Q: The target is an NTF2 fold domain-containing protein from Gammaproteobacteria: MEKIYESRIVDEFEGWDGDKTYELDNGSIWKLVSYKYQYRYKYRPKAVIYRNNGSYYLEVEGMGEALRVYRL

The starting antibody Fv is: VH: EVQLVQSGAEVKKPGSSVKVSCKASGGTFSDYAISWVRQAPGQGLEWMGGIIPIDGETNYAQKFQGRVTITADESTSTAYMELSSLRSEDTAVYYCARGKKSGFAGFDSWGQGTLVTVSS VL: NFMLTQPHSVSESPGKTVTISCTRSSGNIELFVVYWYQQRPGSAPTTVIYRTNERPSGVPDRFSGSIDSSSNSASLTISGLKTEDEADYYCQSVDSDSTEYVFGGGTKLTVL

This is the structural model for those sequences.
Amino acid sequence: MEKIYESRIVDEFEGWDGDKTYELDNGSIWKLVSYKYQYRYKYRPKAVIYRNNGSYYLEVEGMGEALRVYRL
Amino acid sequence: EVQLVQSGAEVKKPGSSVKVSCKASGGTFSDYAISWVRQAPGQGLEWMGGIIPIDGETNYAQKFQGRVTITADESTSTAYMELSSLRSEDTAVYYCARGKKSGFAGFDSWGQGTLVTVSS
Amino acid sequence: NFMLTQPHSVSESPGKTVTISCTRSSGNIELFVVYWYQQRPGSAPTTVIYRTNERPSGVPDRFSGSIDSSSNSASLTISGLKTEDEADYYCQSVDSDSTEYVFGGGTKLTVL
């Protein structure tokens, strides 16, 4: 996987929720490709966007493996 | 909505420091990033850095790392930018700017600007 | 770490449409966002495009923003040009590790 962007989540991160969007400090907005729910509170956690075979993945500090996302 | 009011113009000698203030009113202060942007005469905009007052998180452009210090005082809703070791090329208008969130870009409010003149 | 290149100047007649480009030197622009600022002579900048294509409250809908991935550029488009649109316009974006919030060099728009 190629790391393409290192940033932080803007404001509060409340874990994974397929209905939510994730905004990074660069202003980009991402959404989970698949529905997932996992509550976890973090303030401005580190976040990394990876690319692999035309797909994008979002890794959030302390949340385990990167999840597939798409750009809004 | 929020208004950003900056301190007045300053004239400085090379080698000295300047500290510019930016007071926020008409809104909340602590959880919004405040950035500093400068503009030399006849030139474009240049991002210098910023601060999130609630936890003191700072981000400095590499060009200014070591010369710029950005601080905030929550009790007065005021951010400060201090630039040291001034040179003539630091002559510029210095703006503070703020967005709607904790990110350091996407400003929706700008201060009126503070002219800093560095001359011998 | 990267540059944003804008034309130095553009001009067009009132009522017409102008497009100002902002080309990113490295990194895929579609993975980042672009902000656009307007600065009239003697004034502080104001934001006219937020997050690539959003207009802040109070900005006329004749201002729009877009991305062209093939040229790795963003564009600010102003339709129905008015003499009040005569200003300098700056794009802004961020580098891949969120340490540099870079402005383009600016474009002087003249409305003839």

A: Every structure and binding outcome here is predicted, not measured.

Q: Numbering each chain sequentially, with H: for heavy, L: for light and no prefix for the target, L:V33 rests against G27 and S28. Is L:V33W deleterious to binding?

A: Yes, severely, in the prediction. No reliable pose emerges, perhaps because tryptophan is too bulky here.

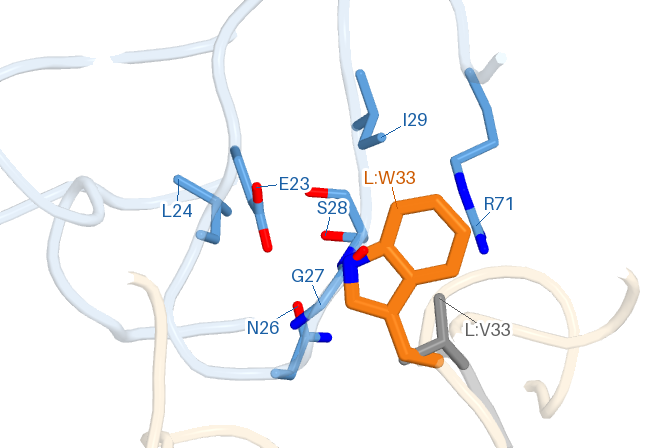
L:V33W overlaid on the earlier pose near G27 and S28, with the old side chain gray, the new orange and target residues blue. These views use one predicted model apiece and draw its polar contacts as dashes; some don't hold up in repeat predictions, and the text doesn't count them.

Q: H:E57 forms salt bridges with R8 and R44 near D25, H:G103 grazes V10, D25 and R44, and L:Y101 grazes D25. Do H:E57Y, H:G103A and L:Y101M make a gain-of-binding variant?

A: No, predicted binding falls sharply. The pose is uncertain, though losing glutamate's salt bridges may contribute.

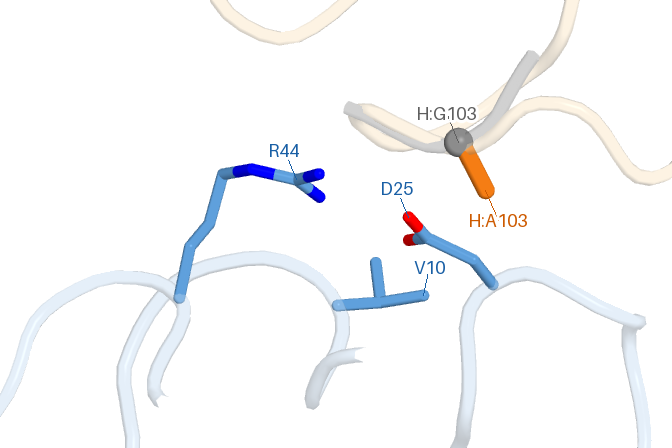
H:G103A beside V10, D25 and R44.

Q: H:D55 brushes Y43, L:N28 has no steady partner, and L:Y101 brushes D25. Do H:D55G, L:N28D and L:Y101R make a better binder?

A: Yes, a far better predicted one, now the best design so far. L:D28 forms a salt bridge with target R51, while L:R101 forms one with D25 and hydrogen-bonds to its backbone. The H:F104 and H:A105 backbones also bond to D25. Charge pairing probably helps, but no replacement is tested alone.

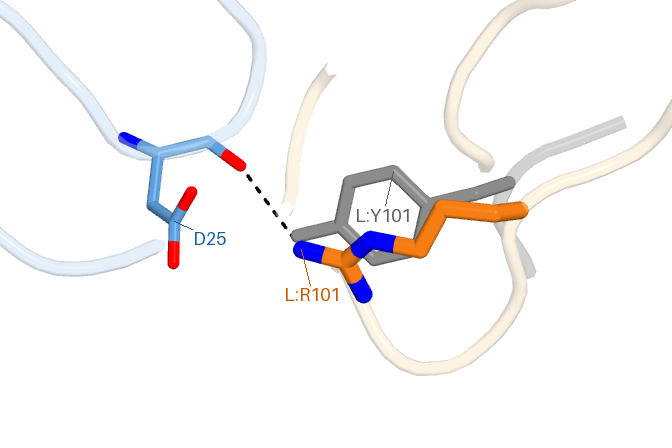
L:Y101R beside D25.

Q: Would L:V33L, changing the valine against G27 and S28, give a firmer hold?

A: No, a much weaker one is expected, with no dependable pose. As with tryptophan, the space seems too small.

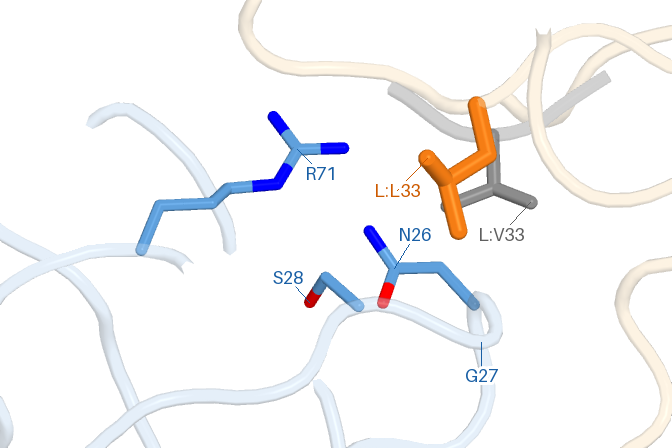
L:V33L beside G27 and S28.

Q: Is L:V33P, at that same spot, deleterious alongside H:F104P, where the backbone bonds to D25?

A: Yes, strongly, by prediction. The pose is unresolved. Proline restricts the backbone and lacks an amide hydrogen, so either loop could suffer.

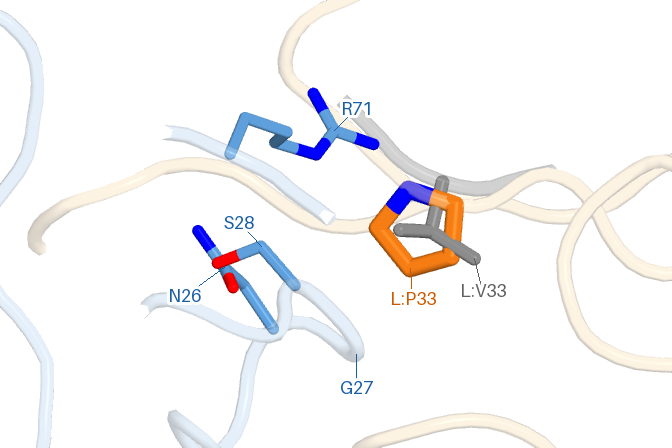
L:V33P overlaid on the earlier pose near G27 and S28.

Q: L:V94 sits against N26. Should L:V94H be considered a gain-of-binding variant?

A: No, it loses much of its predicted binding and cannot be placed reliably. Histidine's ring may crowd N26.

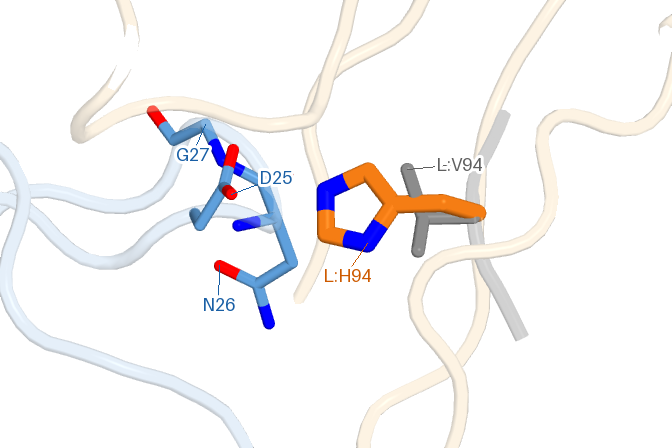
L:V94H overlaid on the earlier pose near N26.

Q: L:S96 touches Y5 and pairs backbones with E6, while L:S98 hydrogen-bonds to E6 and S7. Do L:S96T and L:S98R improve the binder?

A: No, it is predicted to be far worse, with no clear pose. Larger side chains may disturb this close fit along the strand.

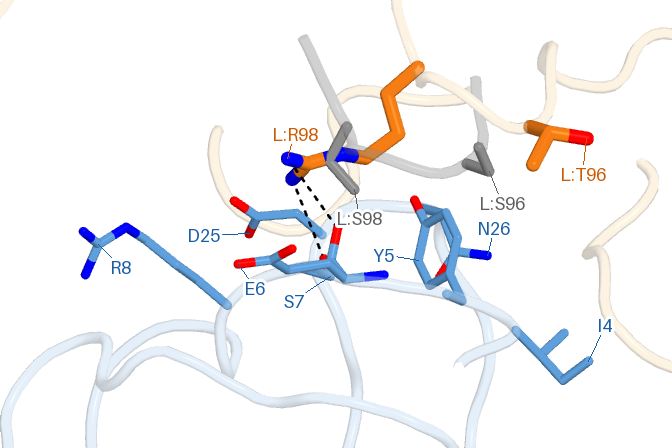
L:S96T and L:S98R beside Y5, E6 and S7.

Q: L:Y35 grazes G27, L:S96 meets Y5 and E6, and L:R101 pairs with D25. Would the binder hold more firmly with L:Y35F, L:S96N and L:R101K?

A: No, far less firmly in the model. L:F35 and L:K101 make no steady contact, L:N96 only skims the strand, and H:S102 and H:F104 lose backbone bonds. The polar network apparently loosens.

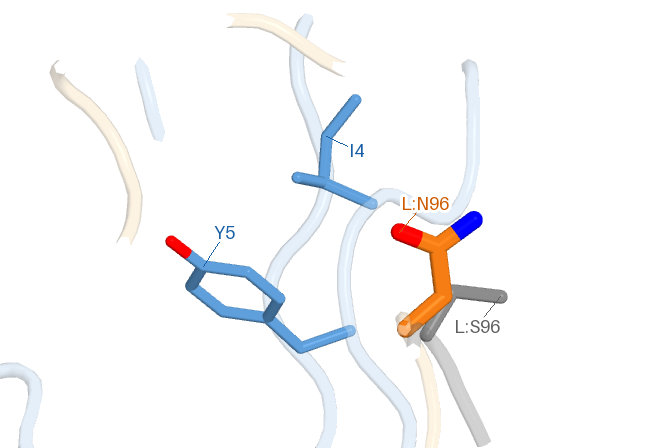
L:S96N beside I4 and Y5.

Q: L:D28 pairs with target R51, and L:S98 bonds to E6 and S7. Are L:D28S and L:S98T deleterious?

A: Yes, the predicted loss is large, and the pose doubtful. The missing charge or threonine's extra methyl could be responsible.

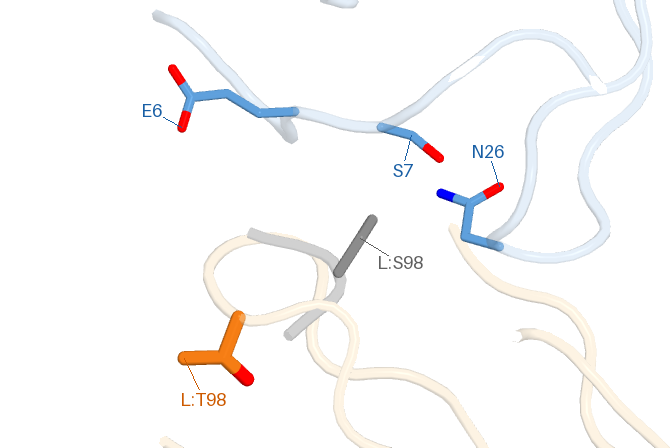
L:S98T overlaid on the earlier pose near E6 and S7.

Q: L:D97 hardly reaches E6. Does L:D97Y gain binding?

A: No, it loses predicted binding. Tyrosine only brushes K3, and hydrogen bonds from H:A105 to D25 and L:S98 to E6 disappear, suggesting an indirect cost.

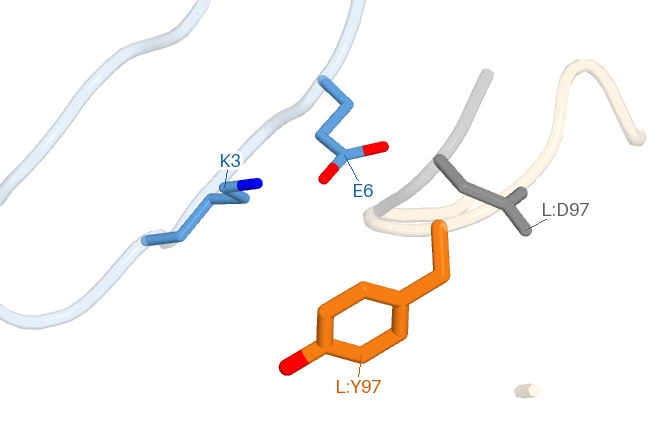
L:D97Y beside K3 and E6.

Q: H:F104 bonds to D25, L:F32 meets Y5 and R71, and L:R51 pairs with E23 and touches I29. Do H:F104N, L:F32E and L:R51D make a better binder?

A: No, a far worse one by prediction, without a trustworthy pose. Two aromatic rings go, and L:D51 might repel E23.

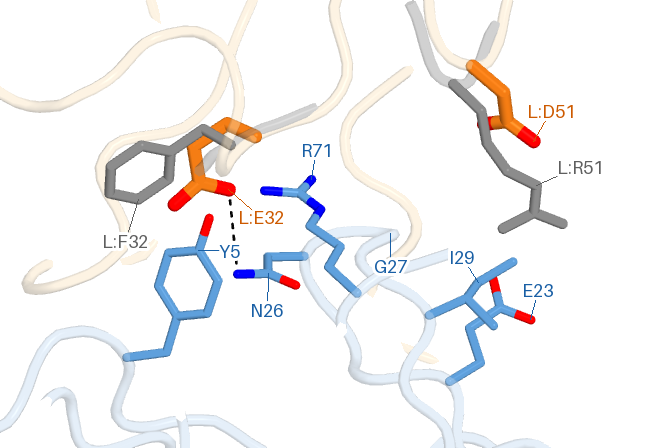
L:F32E and L:R51D beside Y5, E23, I29 and R71.

Q: H:I52 leans on R44, and H:K101 on D11. Would H:I52D with H:K101L tighten the hold?

A: No, the modelled hold is much weaker and the pose unsettled. Lost packing on R44, or lost positive charge near D11, may matter.

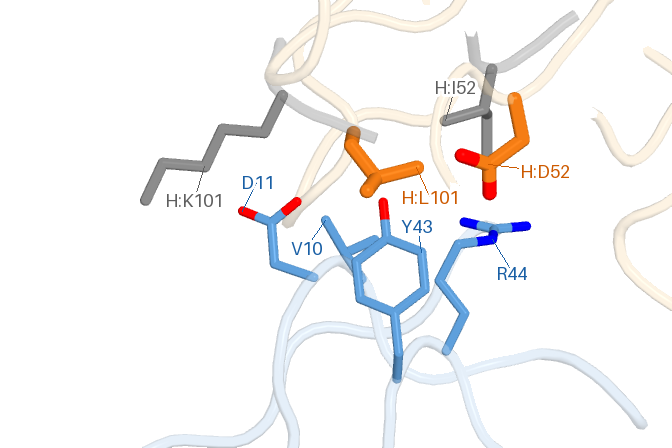
H:I52D and H:K101L overlaid on the earlier pose near D11 and R44.

Q: H:S102 bonds to D11 and R44, while H:F104 and L:R101 bond to D25. Is combining H:S102Y, H:F104N and L:R101N deleterious?

A: Yes, heavily, in the prediction. No pose is convincing. Tyrosine may not fit serine's space, and asparagine cannot supply arginine's charge.

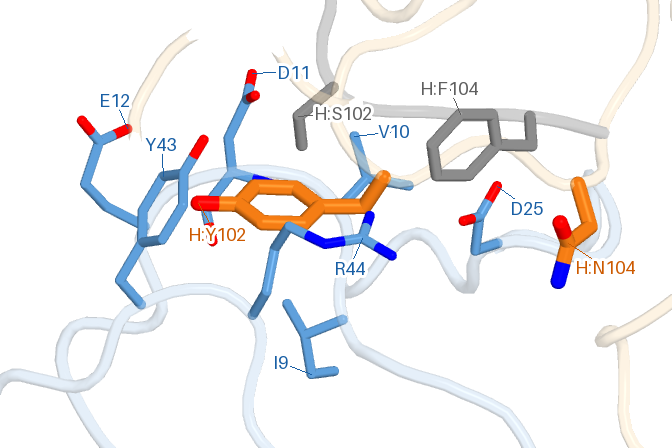
H:S102Y and H:F104N overlaid on the earlier pose near D11, D25 and R44.

Q: Is H:F104T alone, at that backbone contact with D25, a gain-of-binding variant?

A: No, predicted binding drops steeply, leaving the pose uncertain. The contact doesn't explain this, since threonine could make the same bond, but its branching near the backbone might reshape the loop.

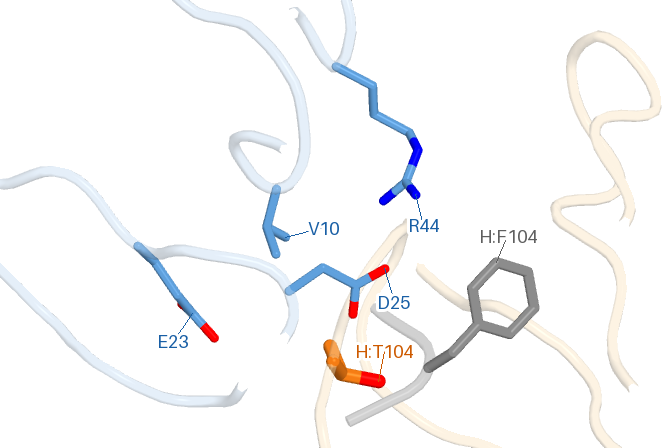
H:F104T overlaid on the earlier pose near E23 and D25.

Q: H:D31 grazes D11, while L:L31 lies against I4 and Y56 with backbone bonds to Y5 and R71. Do H:D31K and L:L31I improve the binder?

A: Yes, they are predicted to, giving the best design so far. L:I31 adds packing against Y5 and W30, while H:K31 merely brushes Y43. Broader hydrophobic contact may outweigh lost backbone bonds, including that from L:F32 to R71, though the charge reversal could also help.

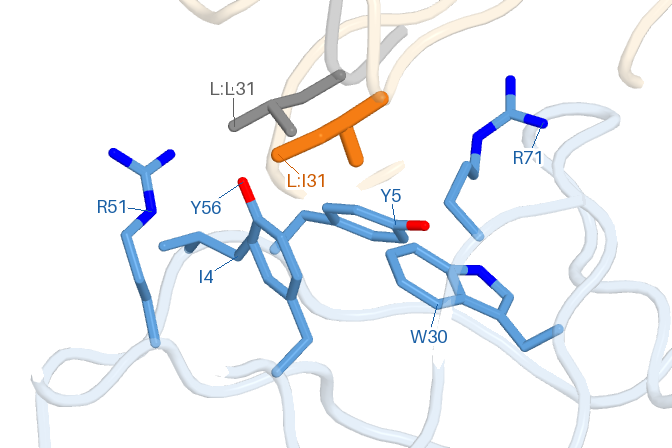
L:L31I beside I4, Y5, W30 and Y56.

Q: H:G103 only skims V10, D25 and R44. With H:G103S, would the binder hold more firmly?

A: Yes, more firmly in the model, and this becomes the best design so far. Serine nestles against V10 and hydrogen-bonds to D25. Its hydroxyl, which the earlier alanine lacks, probably suits this small gap.

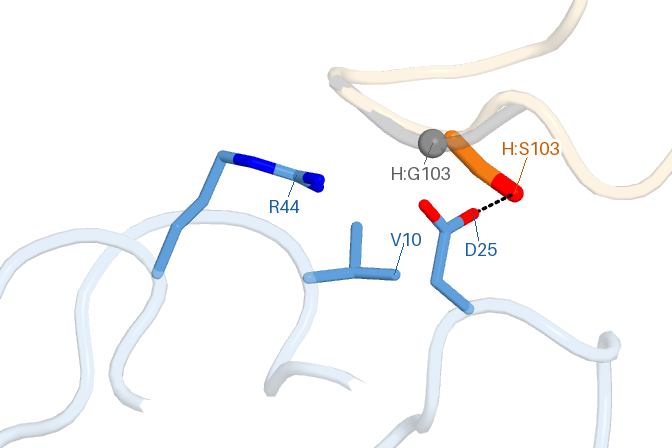
H:G103S beside V10, D25 and R44.

Q: H:F104 now both touches and bonds to D25, and L:I31 meets I4, W30, Y56 and R71. Are H:F104L and L:I31M deleterious?

A: No, they are predicted to be about neutral, and are not kept. Leucine retains the backbone bond, and methionine covers the same patch, adding a backbone bond to Y5. Both sites seem to accept some hydrophobic alternatives.

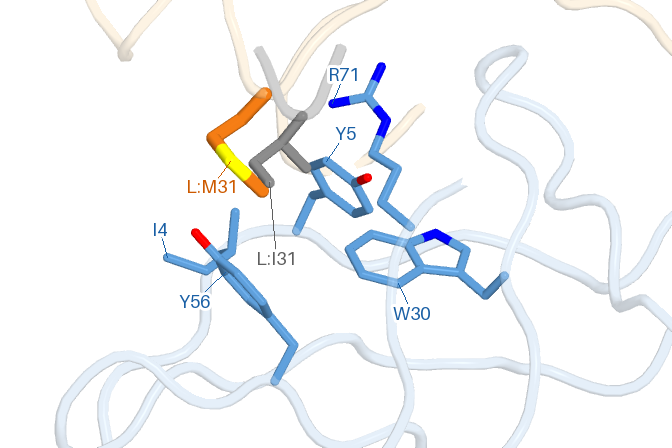
L:I31M beside I4, W30 and Y56.

Q: L:V94 touches N26, L:S98 bonds to Y5, E6 and S7, and L:R101 pairs with D25. Do L:V94I, L:S98Y and L:R101K gain binding?

A: No, the computed loss is large. L:I94 still touches N26, L:Y98 bonds instead to D25 and R44, and L:K101 again lacks a steady partner. Lysine seemingly cannot reproduce arginine's bonding, though the lost serine bonds may also count.

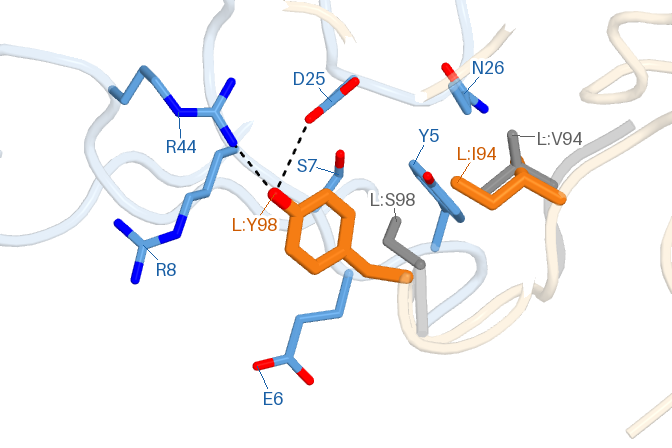
L:S98Y and L:V94I beside S7, D25, N26 and R44.

Q: Which design ranks best overall?

A: The one carrying H:D31K, H:D55G, H:G103S, L:N28D, L:L31I and L:Y101R, which has a confidently modelled interface and is predicted to bind far better than the start: VH: EVQLVQSGAEVKKPGSSVKVSCKASGGTFSKYAISWVRQAPGQGLEWMGGIIPIGGETNYAQKFQGRVTITADESTSTAYMELSSLRSEDTAVYYCARGKKSSFAGFDSWGQGTLVTVSS VL: NFMLTQPHSVSESPGKTVTISCTRSSGDIEIFVVYWYQQRPGSAPTTVIYRTNERPSGVPDRFSGSIDSSSNSASLTISGLKTEDEADYYCQSVDSDSTERVFGGGTKLTVL

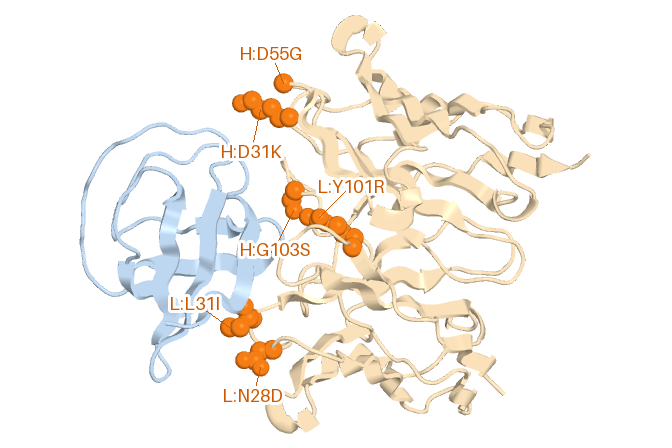
The final complex, with the target pale blue, the binder pale orange and side chains differing from the start as orange spheres.

Q: What does this target want from a binder?

A: The predictions favor surrounding D25 with hydrogen bonds from L:R101, the small H:S103 and the neighboring heavy-chain backbone. They favor complementary charges: L:D28 opposite target R51, H:E57 opposite R8 and R44, L:R51 and H:K101 opposite E23, and, in the final model, H:K31 opposite E12. Hydrophobic L:I31 suits the I4, W30 and Y56 patch, and L:F32 covers Y5. Small serines suit the close polar contacts, H:S102 at D11 and R44, and L:S96 and L:S98 along Y5 to S7. Many of these preferences rest on combined replacements.

Single replacements argue most clearly against enlarging L:V33, or putting histidine at L:V94, tyrosine at L:D97 or threonine at H:F104, where phenylalanine or leucine appears to fit. More tentatively, avoid trading L:R101 for lysine, since charge alone seems insufficient at D25.